Designing a Minibinder Against Protein DGCR6, Residue by Residue

The target is Protein DGCR6 from Araneoidea; the sequence shown may be one domain of it.

Target sequence: MSLEENDQTTLEYLERHNNLLNELKTMCRKLPPMYRQKVSETFLSDFANYLLDKTVFAIVSNLKEIQMMTEKNLLEHRQKLENYHKATKATMQVRHREAVVKEVKANPRNLESLKARQLAEMQNMDKWHEEELNHLDMKTIMDLDQLVSEQQLTLEKVGVPGFSVTNNPTDVKLQMYLLEFISELSAKEESI

Starting design, a 63-residue minibinder: MTEKEKEILELLEYFIDTFPPQSLDTVVLLLKILRDAGYNITDEEFEELVEIAEEIFEERFEE

Computed backbone of the complex, before any changes:
């Protein structure tokens, strides 16, 4: 009984590894040839071994959740800044219209000078808003790049084959494909 | 489609390939960033690019 249970557990482990490997091979065949050449059968077998204990699935799920939260925060930050700029501009326009009404009644000969100053004020605000938005956008790109680097580092430290910190677009694209393999396999595991 | 619009789409695809987004809203964010990086496109041209970006996202990430 104990030997038969041990044999059955070993067989289930081997069957799970073979199922994962076959799924990985199928997904790998769909890759563009450039990336398919980088992924040997030995590589996929090692890759499948890291998926057996489900820790990698939990890590990737957590990384995806962090990415979704980061993307949402970046979106909200930009929207808030745009809304602030829109509100600030609308307030200035109201103030400018009210000042023109008063000047027409009080000192109409000053009206041309007033409108020139108002135009300069508006142009300066538009320039400052543009600079502020450009700074935020540069930070957004840096934060997205940092997010990718942190994902790469996390999976490299776990030892998952194919992950390392890199800026090479070809390497990043391959790592993206490997993350999608893990996600698809994770979805199938949960539905069984 | 204008040469500026083609250039924006090429850069968008580069960003998507180097930091693949989880959501379409992030793809639209990247498109806004590219527009504001110095391209002078109309609101109508931007909406056209948004529609194209939605198709790119659905083909590459949604299944």
């Amino acid at each position: 009984m104990s030997l038969e249970e041990n044999d059955q557990t070993t067989l289930e482990y081997l069957e799970r590894h073979n199922n994962l490997l076959n799924e990985l091979k199928t997904m790998c065949r769909k890759l563009p040839p450039m990336y398919r050449q980088k992924v040997s059968e030995t590589f996929l077998s090692d890759f499948a071994n890291y998926l057996l204990d489900k820790t990698v699935f939990a890590i990737v799920s957590n990384l995806k959740e962090i990415q979704m939260m980061t993307e949402k925060n970046l979106l909200e930050h930009r929207q808030k800044l745009e809304n602030y700029h829109k509100a600030t501009k609308a307030t200035m326009q109201v103030r400018h219209r009210e000042a023109v009404v008063k000047e027409v009644k009080a000192n109409p000969r000053n009206l041309e000078s007033l409108k020139a100053r108002q135009l300069a004020e508006m142009q300066n605000m538009d320039k400052w808003h543009e600079e502020e938005l450009n700074h935020l956008d540069m930070k957004t790109i840096m934060d997205l790049d940092q997010l990718v680097s942190e994902q790469q580092l996390t999976l490299e430290k776990v030892g998952v084959p194919g992950f390392s910190v890199t800026n090479n677009p070809t390497d990043v694209k391959l790592q993206m494909y490997l993350l999608e393999f893990i996600s698809e396999l994770s979805a199938k595991e949960e539905s069984i | 489609m204008t040469e500026k619009e083609k250039e924006i789409l090429e850069l968008l695809e580069y960003f998507i390939d180097t930091f693949p987004p989880q959501s379409l809203d992030t793809v639209v964010l990247l498109l806004k960033i590219l527009r504001d990086a110095g391209y002078n496109i109309t609101d109508e041209e931007f909406e056209e690019l948004v529609e194209i970006a939605e198709e790119i996202f659905e083909e590459r990430f949604e299944e």

Every structure and every change in binding described here is the output of a computational model, not something seen in an experiment.

1. The first variant carries two replacements in binder helix 2, L29Y and I33R. In the starting design, which is the first "best design so far", L29 rests against target residues L74, L75 and R78, and I33 sits against D137 and T140. L29Y, I33R vs. the best design so far (binding): a large predicted advantage to the best design so far, which stays in place. The model finds no placement of this variant that it trusts, so there are no new contacts to read. A likely reason is that a bulky aromatic ring and a charged chain fit poorly where two aliphatic side chains sat, though the pair cannot be separated.

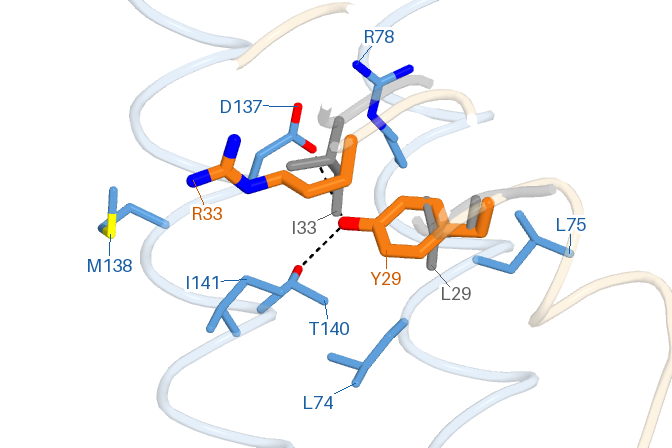
Close-up of L29Y and I33R, with the old side chains in gray, the new ones in orange and target residues L74, L75, R78, D137, M138, T140 and I141 in blue. Dashes in these pictures mark polar contacts in a single prediction; the text goes by what most predictions agree on, which may be fewer bonds.

2. This variant combines L29T in helix 2 with E63M at the binder's last residue. L29 lies against the target's L74, L75 and R78, while E63 has no steady contact with the target. Outcome of L29T, E63M: predicted to destabilize the complex with the target strongly, so the best design so far is kept. Again the model offers no reliable pose. Threonine is smaller and more polar than leucine, which probably leaves L74 and L75 with less greasy surface to meet. Since E63 touches nothing steadily, L29T is the likelier cause, but the test does not prove it.

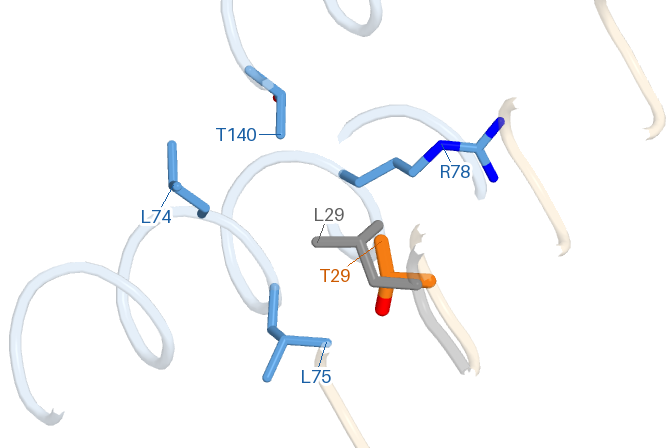
Close-up of L29T, laid onto the earlier design's pose, with target residues L74, L75, R78 and T140.

3. Here the replacements are T18S, near the end of helix 1, and D36V, in helix 2. T18 makes only light contact with the target's V148, P169 and V172. D36 forms a salt bridge with the target's R78, although it also lies near two target acids, E82 and D137. Flagging T18S, D36V — predicted to be much looser than the best design so far, which remains the reference. No dependable pose emerges. Valine cannot pair with R78 or form side-chain hydrogen bonds, which may explain the loss, but T18S changed at the same time.

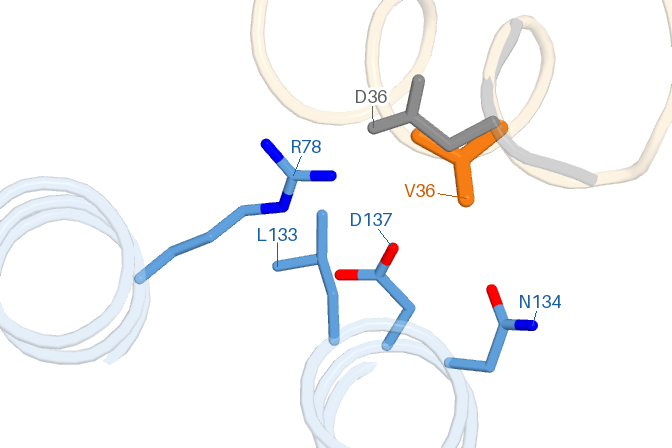
Close-up of D36V, with target residues R78, L133, N134 and D137.

4. The single replacement is D25E, in helix 2. D25 lies against the target's L75. The predicted effect of D25E on binding is neutral, and the best design so far is unchanged. E25 touches the same L75. The two side chains share a negative charge and differ by one carbon in length, so a small effect is unsurprising.

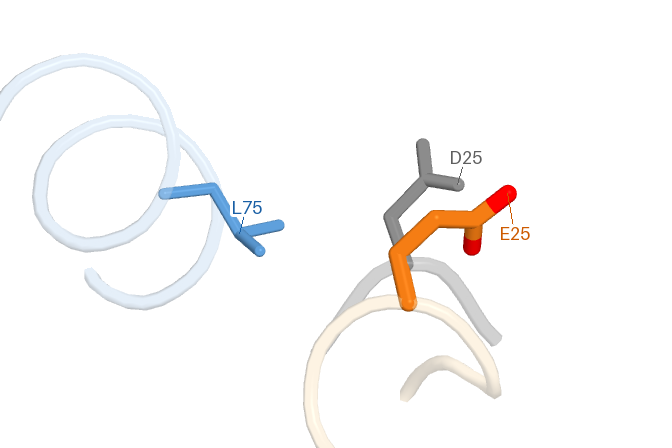
Close-up of D25E, with target residue L75.

5. The replacement is Q22S, in the loop between helices 1 and 2. Q22 leans on the target's Q67, M68 and E71, and its backbone hydrogen-bonds to E71. Q22S vs. the best design so far (binding): a predicted advantage to the variant, which becomes the new best design so far. S22 keeps the backbone bond to E71 and adds a side-chain hydrogen bond to the same residue. The packing of Q22 is gone, and so is the backbone bond from neighboring S23 to E71. One inference is that a short polar side chain suits this spot beside an acidic residue better than a long one does.

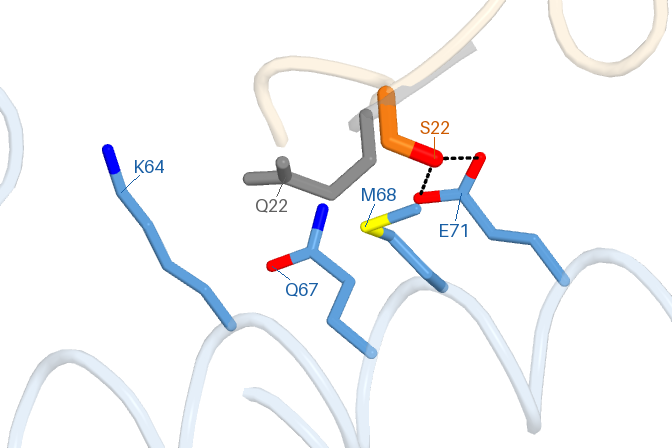
Close-up of Q22S, with target residues K64, Q67, M68 and E71.

6. Now D36N is tried alone, in helix 2. D36 holds a salt bridge to the target's R78 while sitting near the like-charged D137. Outcome of D36N: predicted to leave the complex with the target essentially unchanged, so D36 stays. N36 gives up the salt bridge but touches L133 and hydrogen-bonds to N134 and D137. The binder's R35 is also no longer close to R78, which has the same charge. Probably these gains offset the lost ion pair.

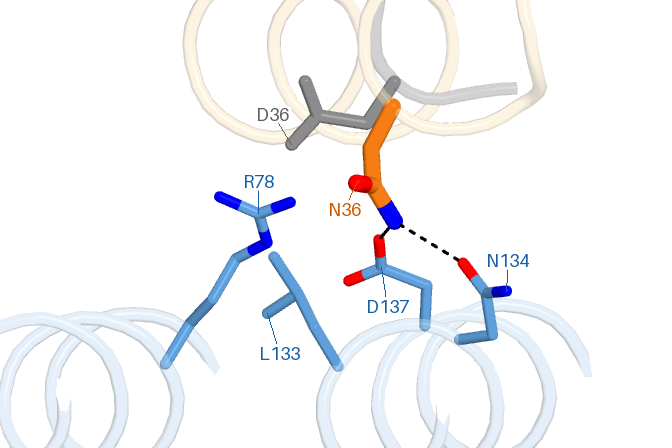
Close-up of D36N, with target residues R78, L133, N134 and D137.

7. Two replacements arrive together: K4R in helix 1 and P20Q in the loop. K4 has no steady target contact. P20 hydrogen-bonds through its backbone to the target's Q67 and rests on M176. Flagging K4R, P20Q — predicted to be nearly indistinguishable from the best design so far, which is retained. Q20 keeps both of P20's contacts, R4 still touches nothing steadily, and the binder's F19 now also reaches D145. The bond to Q67 comes from the backbone, which is probably why it survives a new side chain.

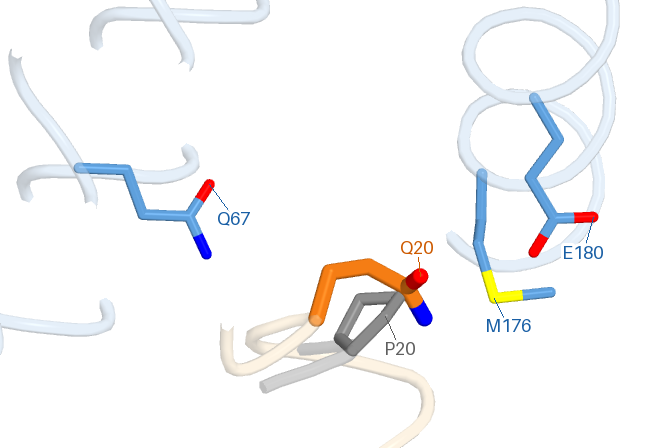
Close-up of P20Q, with target residues Q67, M176 and E180.

8. The replacement is I33A, in helix 2. I33 sits against the target's D137, T140 and I141. The predicted effect of I33A on binding is strongly negative, and I33 stays. A33 still meets D137 and I141 but loses T140. Elsewhere D17 gains contact with M176, T18 with V148, and L29 with T140. Alanine is much smaller than isoleucine, so it likely fills less of the space, although the contacts alone do not account for so large a drop.

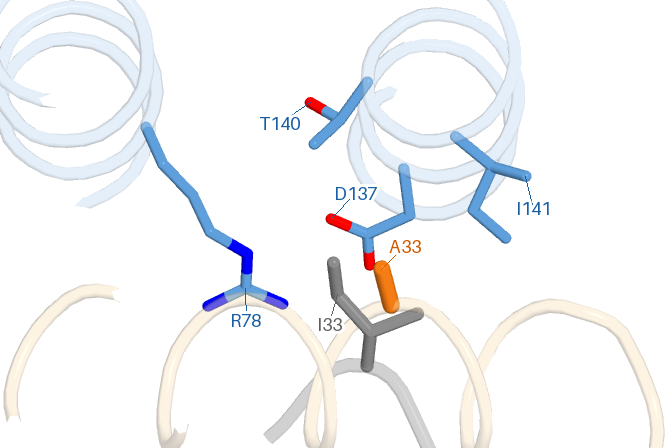
Close-up of I33A, with target residues R78, D137, T140 and I141.

9. The replacement is F19Y, in the loop. F19 touches the target's Q67, E71, L144, L147 and V148. F19Y vs. the best design so far (binding): a predicted advantage to the best design so far, so F19 is kept. Y19 holds every one of those contacts and adds a hydrogen bond to E71. On paper that looks like a gain, and the contacts do not explain the result. An added hydrogen bond is no guarantee of tighter predicted binding.

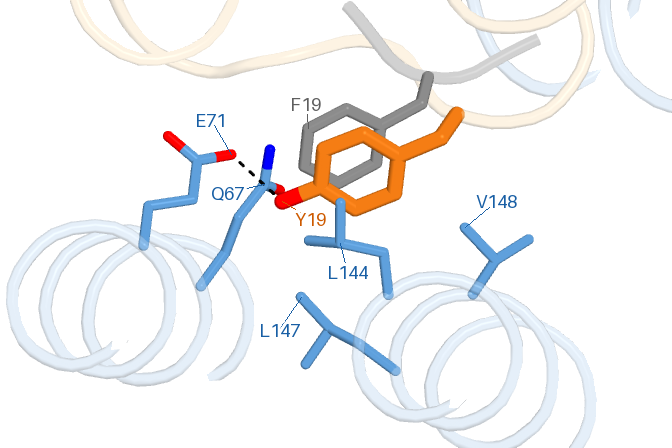
Close-up of F19Y, with target residues Q67, E71, L144, L147 and V148.

10. This variant pairs T26D and L29G, both in helix 2. T26 hydrogen-bonds to the target's E71 and lies against it; L29 covers L75 and R78. Outcome of T26D, L29G: predicted to destabilize the complex with the target strongly, leaving the best design so far as it was. The model settles on no credible pose. D26 would put a negative charge near the acidic E71, and G29 has no side chain to cover L75. Either could plausibly hurt, and the test cannot divide the blame.

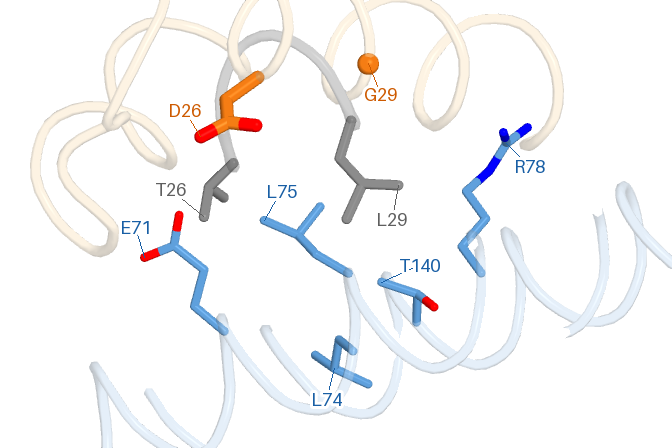
Close-up of T26D and L29G, with target residues E71, L74, L75, R78 and T140.

11. The replacement is I33V, a milder change at a helix 2 position already seen. I33 sits against the target's D137, T140 and I141. Flagging I33V — predicted to be looser than the best design so far, so isoleucine stays. V33 keeps D137 and I141 but no longer reaches T140. Valine is one carbon smaller, and the loss, less severe than with alanine, suggests that side-chain size matters here.

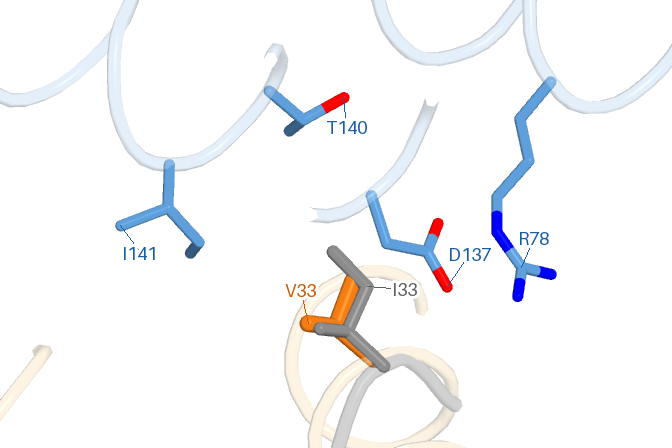
Close-up of I33V, with target residues R78, D137, T140 and I141.

12. The replacements are T18K, near the end of helix 1, and L34I, in helix 2. T18 rests on the target's P169 and V172; L34 has no steady target contact. The predicted effect of T18K, L34I on binding is positive, and both replacements are carried into the new best design so far. K18 makes only light contact with D145, V148 and V172, I34 still touches nothing steadily, and F19 gains D145. A positive charge near the acidic D145 may help, but the contacts are thin evidence, and the share of each replacement is unknown.

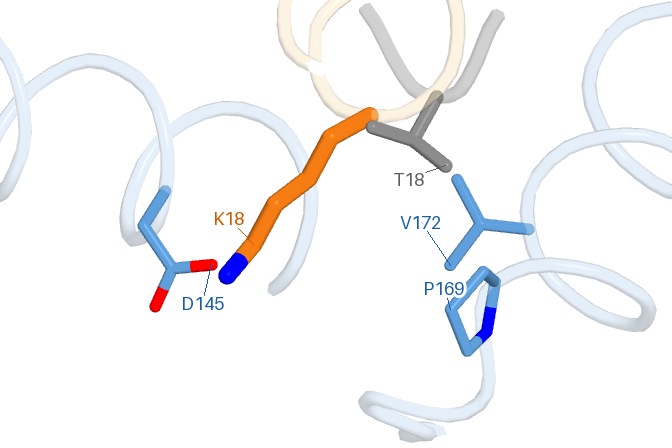
Close-up of T18K, with target residues D145, P169 and V172.

13. The replacement is P20R, in the loop. P20 contributes its backbone hydrogen bond to the target's Q67 and its contact with M176. P20R vs. the best design so far (binding): a predicted tie, and P20 stays. R20 keeps both contacts and adds L179. K18 now forms a salt bridge with D145 and rests on V172, and F19's backbone bonds to Q67. Against that, S22 loses Q67 and L29 loses L74, while D36 is no longer near the like-charged E82. Gains and losses probably cancel.

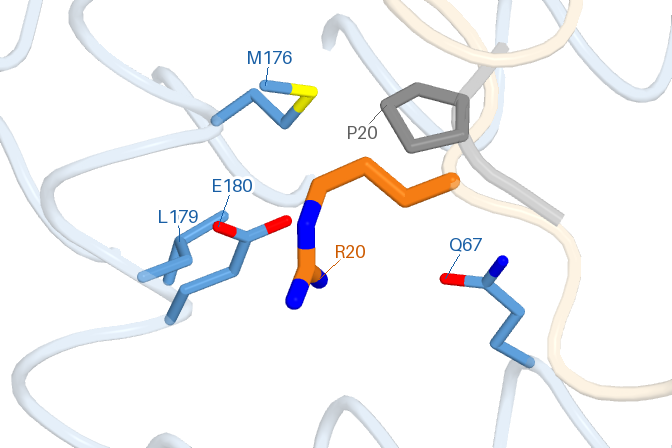
Close-up of P20R, with target residues Q67, M176, L179 and E180.

14. D36N returns, now in the background with K18, S22 and I34. D36 pairs with the target's R78, touches L133 and lies near the acids E82 and D137. Outcome of D36N: predicted to leave the complex with the target about as it was, so D36 remains. N36 keeps L133 and hydrogen-bonds to N134 and D137, without the salt bridge. The binder's K32 gains a salt bridge with E82, and R35 moves out of R78's neighborhood. As before, new polar contacts probably make up for the lost charge pair.

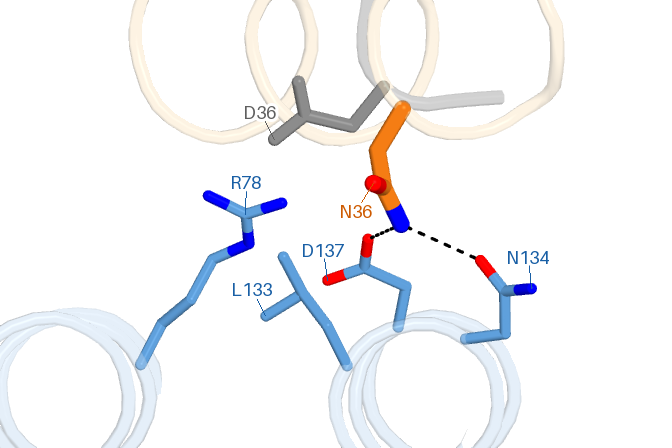
Close-up of D36N in the later background, with target residues R78, L133, N134 and D137.

15. The replacement is L30F, in helix 2. L30 only grazes the target's I141 and L144. Flagging L30F — predicted to be about equal to the best design so far, which is kept. F30 sits more firmly on L144, and K32 gains a salt bridge with E82. However, L29 loses L74, and I33 loses both T140 and I141. The larger ring may win its contact at the expense of its neighbors.

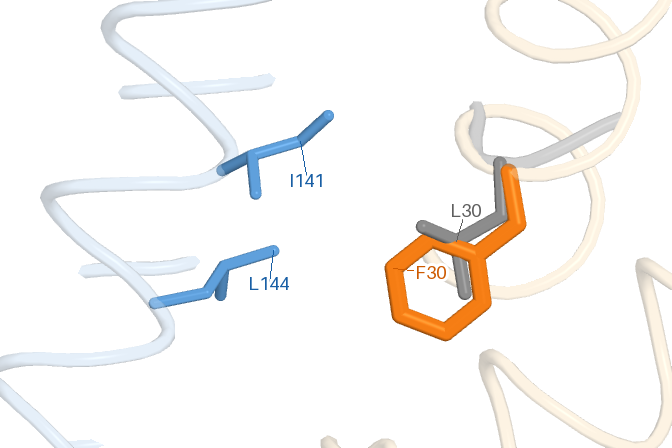
Close-up of L30F, with target residues I141 and L144.

16. Two loop replacements seen earlier, F19Y and P20R, are combined. F19 touches the target's I141, L144 and D145; P20 bonds to Q67 through its backbone and rests on M176. The predicted effect of F19Y, P20R on binding is neutral, so neither is adopted. Y19 meets L144, D145 and V148, hydrogen-bonds to D145 and bonds to Q67 through its backbone, but loses I141. R20 keeps P20's contacts and adds L179. D17 gains M176, and K18 gains V172 and a salt bridge with D145; S22 loses Q67, L29 loses L74, and D36 is no longer close to E82. With gains and losses on both sides, a tie is plausible.

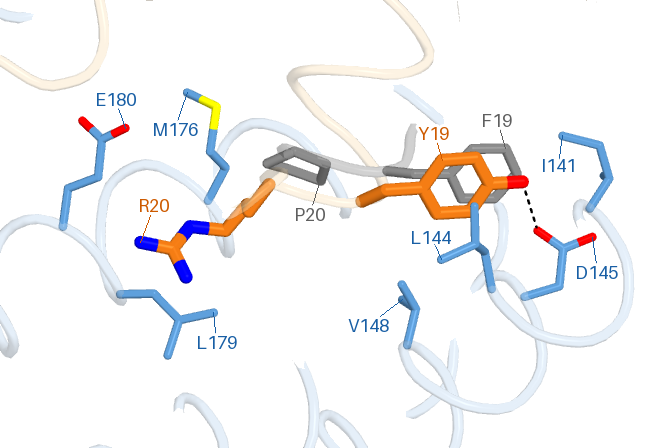
Close-up of F19Y and P20R, with target residues I141, L144, D145, V148, M176, L179 and E180.

The overall best is the variant from paragraph 12, which differs from the starting design by T18K, Q22S and L34I and is predicted to bind better than it.

Final design: MTEKEKEILELLEYFIDKFPPSSLDTVVLLLKIIRDAGYNITDEEFEELVEIAEEIFEERFEE

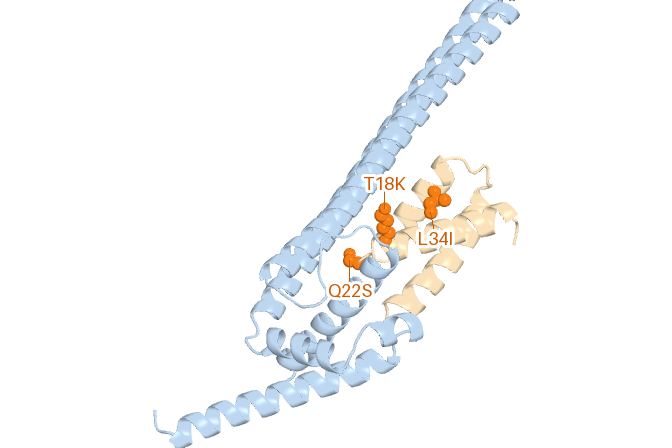
The whole final complex, with the target in pale blue, the binder in pale orange and the side chains that differ from the start as orange spheres.

What does this target want from a binder? The predictions favor a greasy center on helix 2. Position 33 has the clearest case: isoleucine over the target's D137, T140 and I141, with valine worse and alanine far worse. Position 29 appears to want leucine against L74, L75 and R78; tyrosine, threonine and glycine all came with large losses, though always beside a second replacement. In the loop, phenylalanine is the safer choice at 19, since tyrosine alone lost ground and only tied when paired with P20R. Position 22 favors a small polar serine beside E71.

Other positions are more forgiving. Position 36 accepts aspartate, which pairs with R78, or asparagine, which hydrogen-bonds to N134 and D137; valine is doubtful, having failed alongside T18S. Position 20 tolerates proline, glutamine or arginine, probably because its bond to Q67 comes from the backbone. Position 25 takes either acid, and position 30 takes leucine or phenylalanine. Lysine at 18 is promising near D145, but it was tested only together with L34I. The things to avoid are shrinking the side chain at 33, replacing the leucine at 29, and, more tentatively, placing an acid at 26 near E71. Finally, count what a replacement costs its neighbors as well as what it gains: several variants here added contacts without any predicted improvement.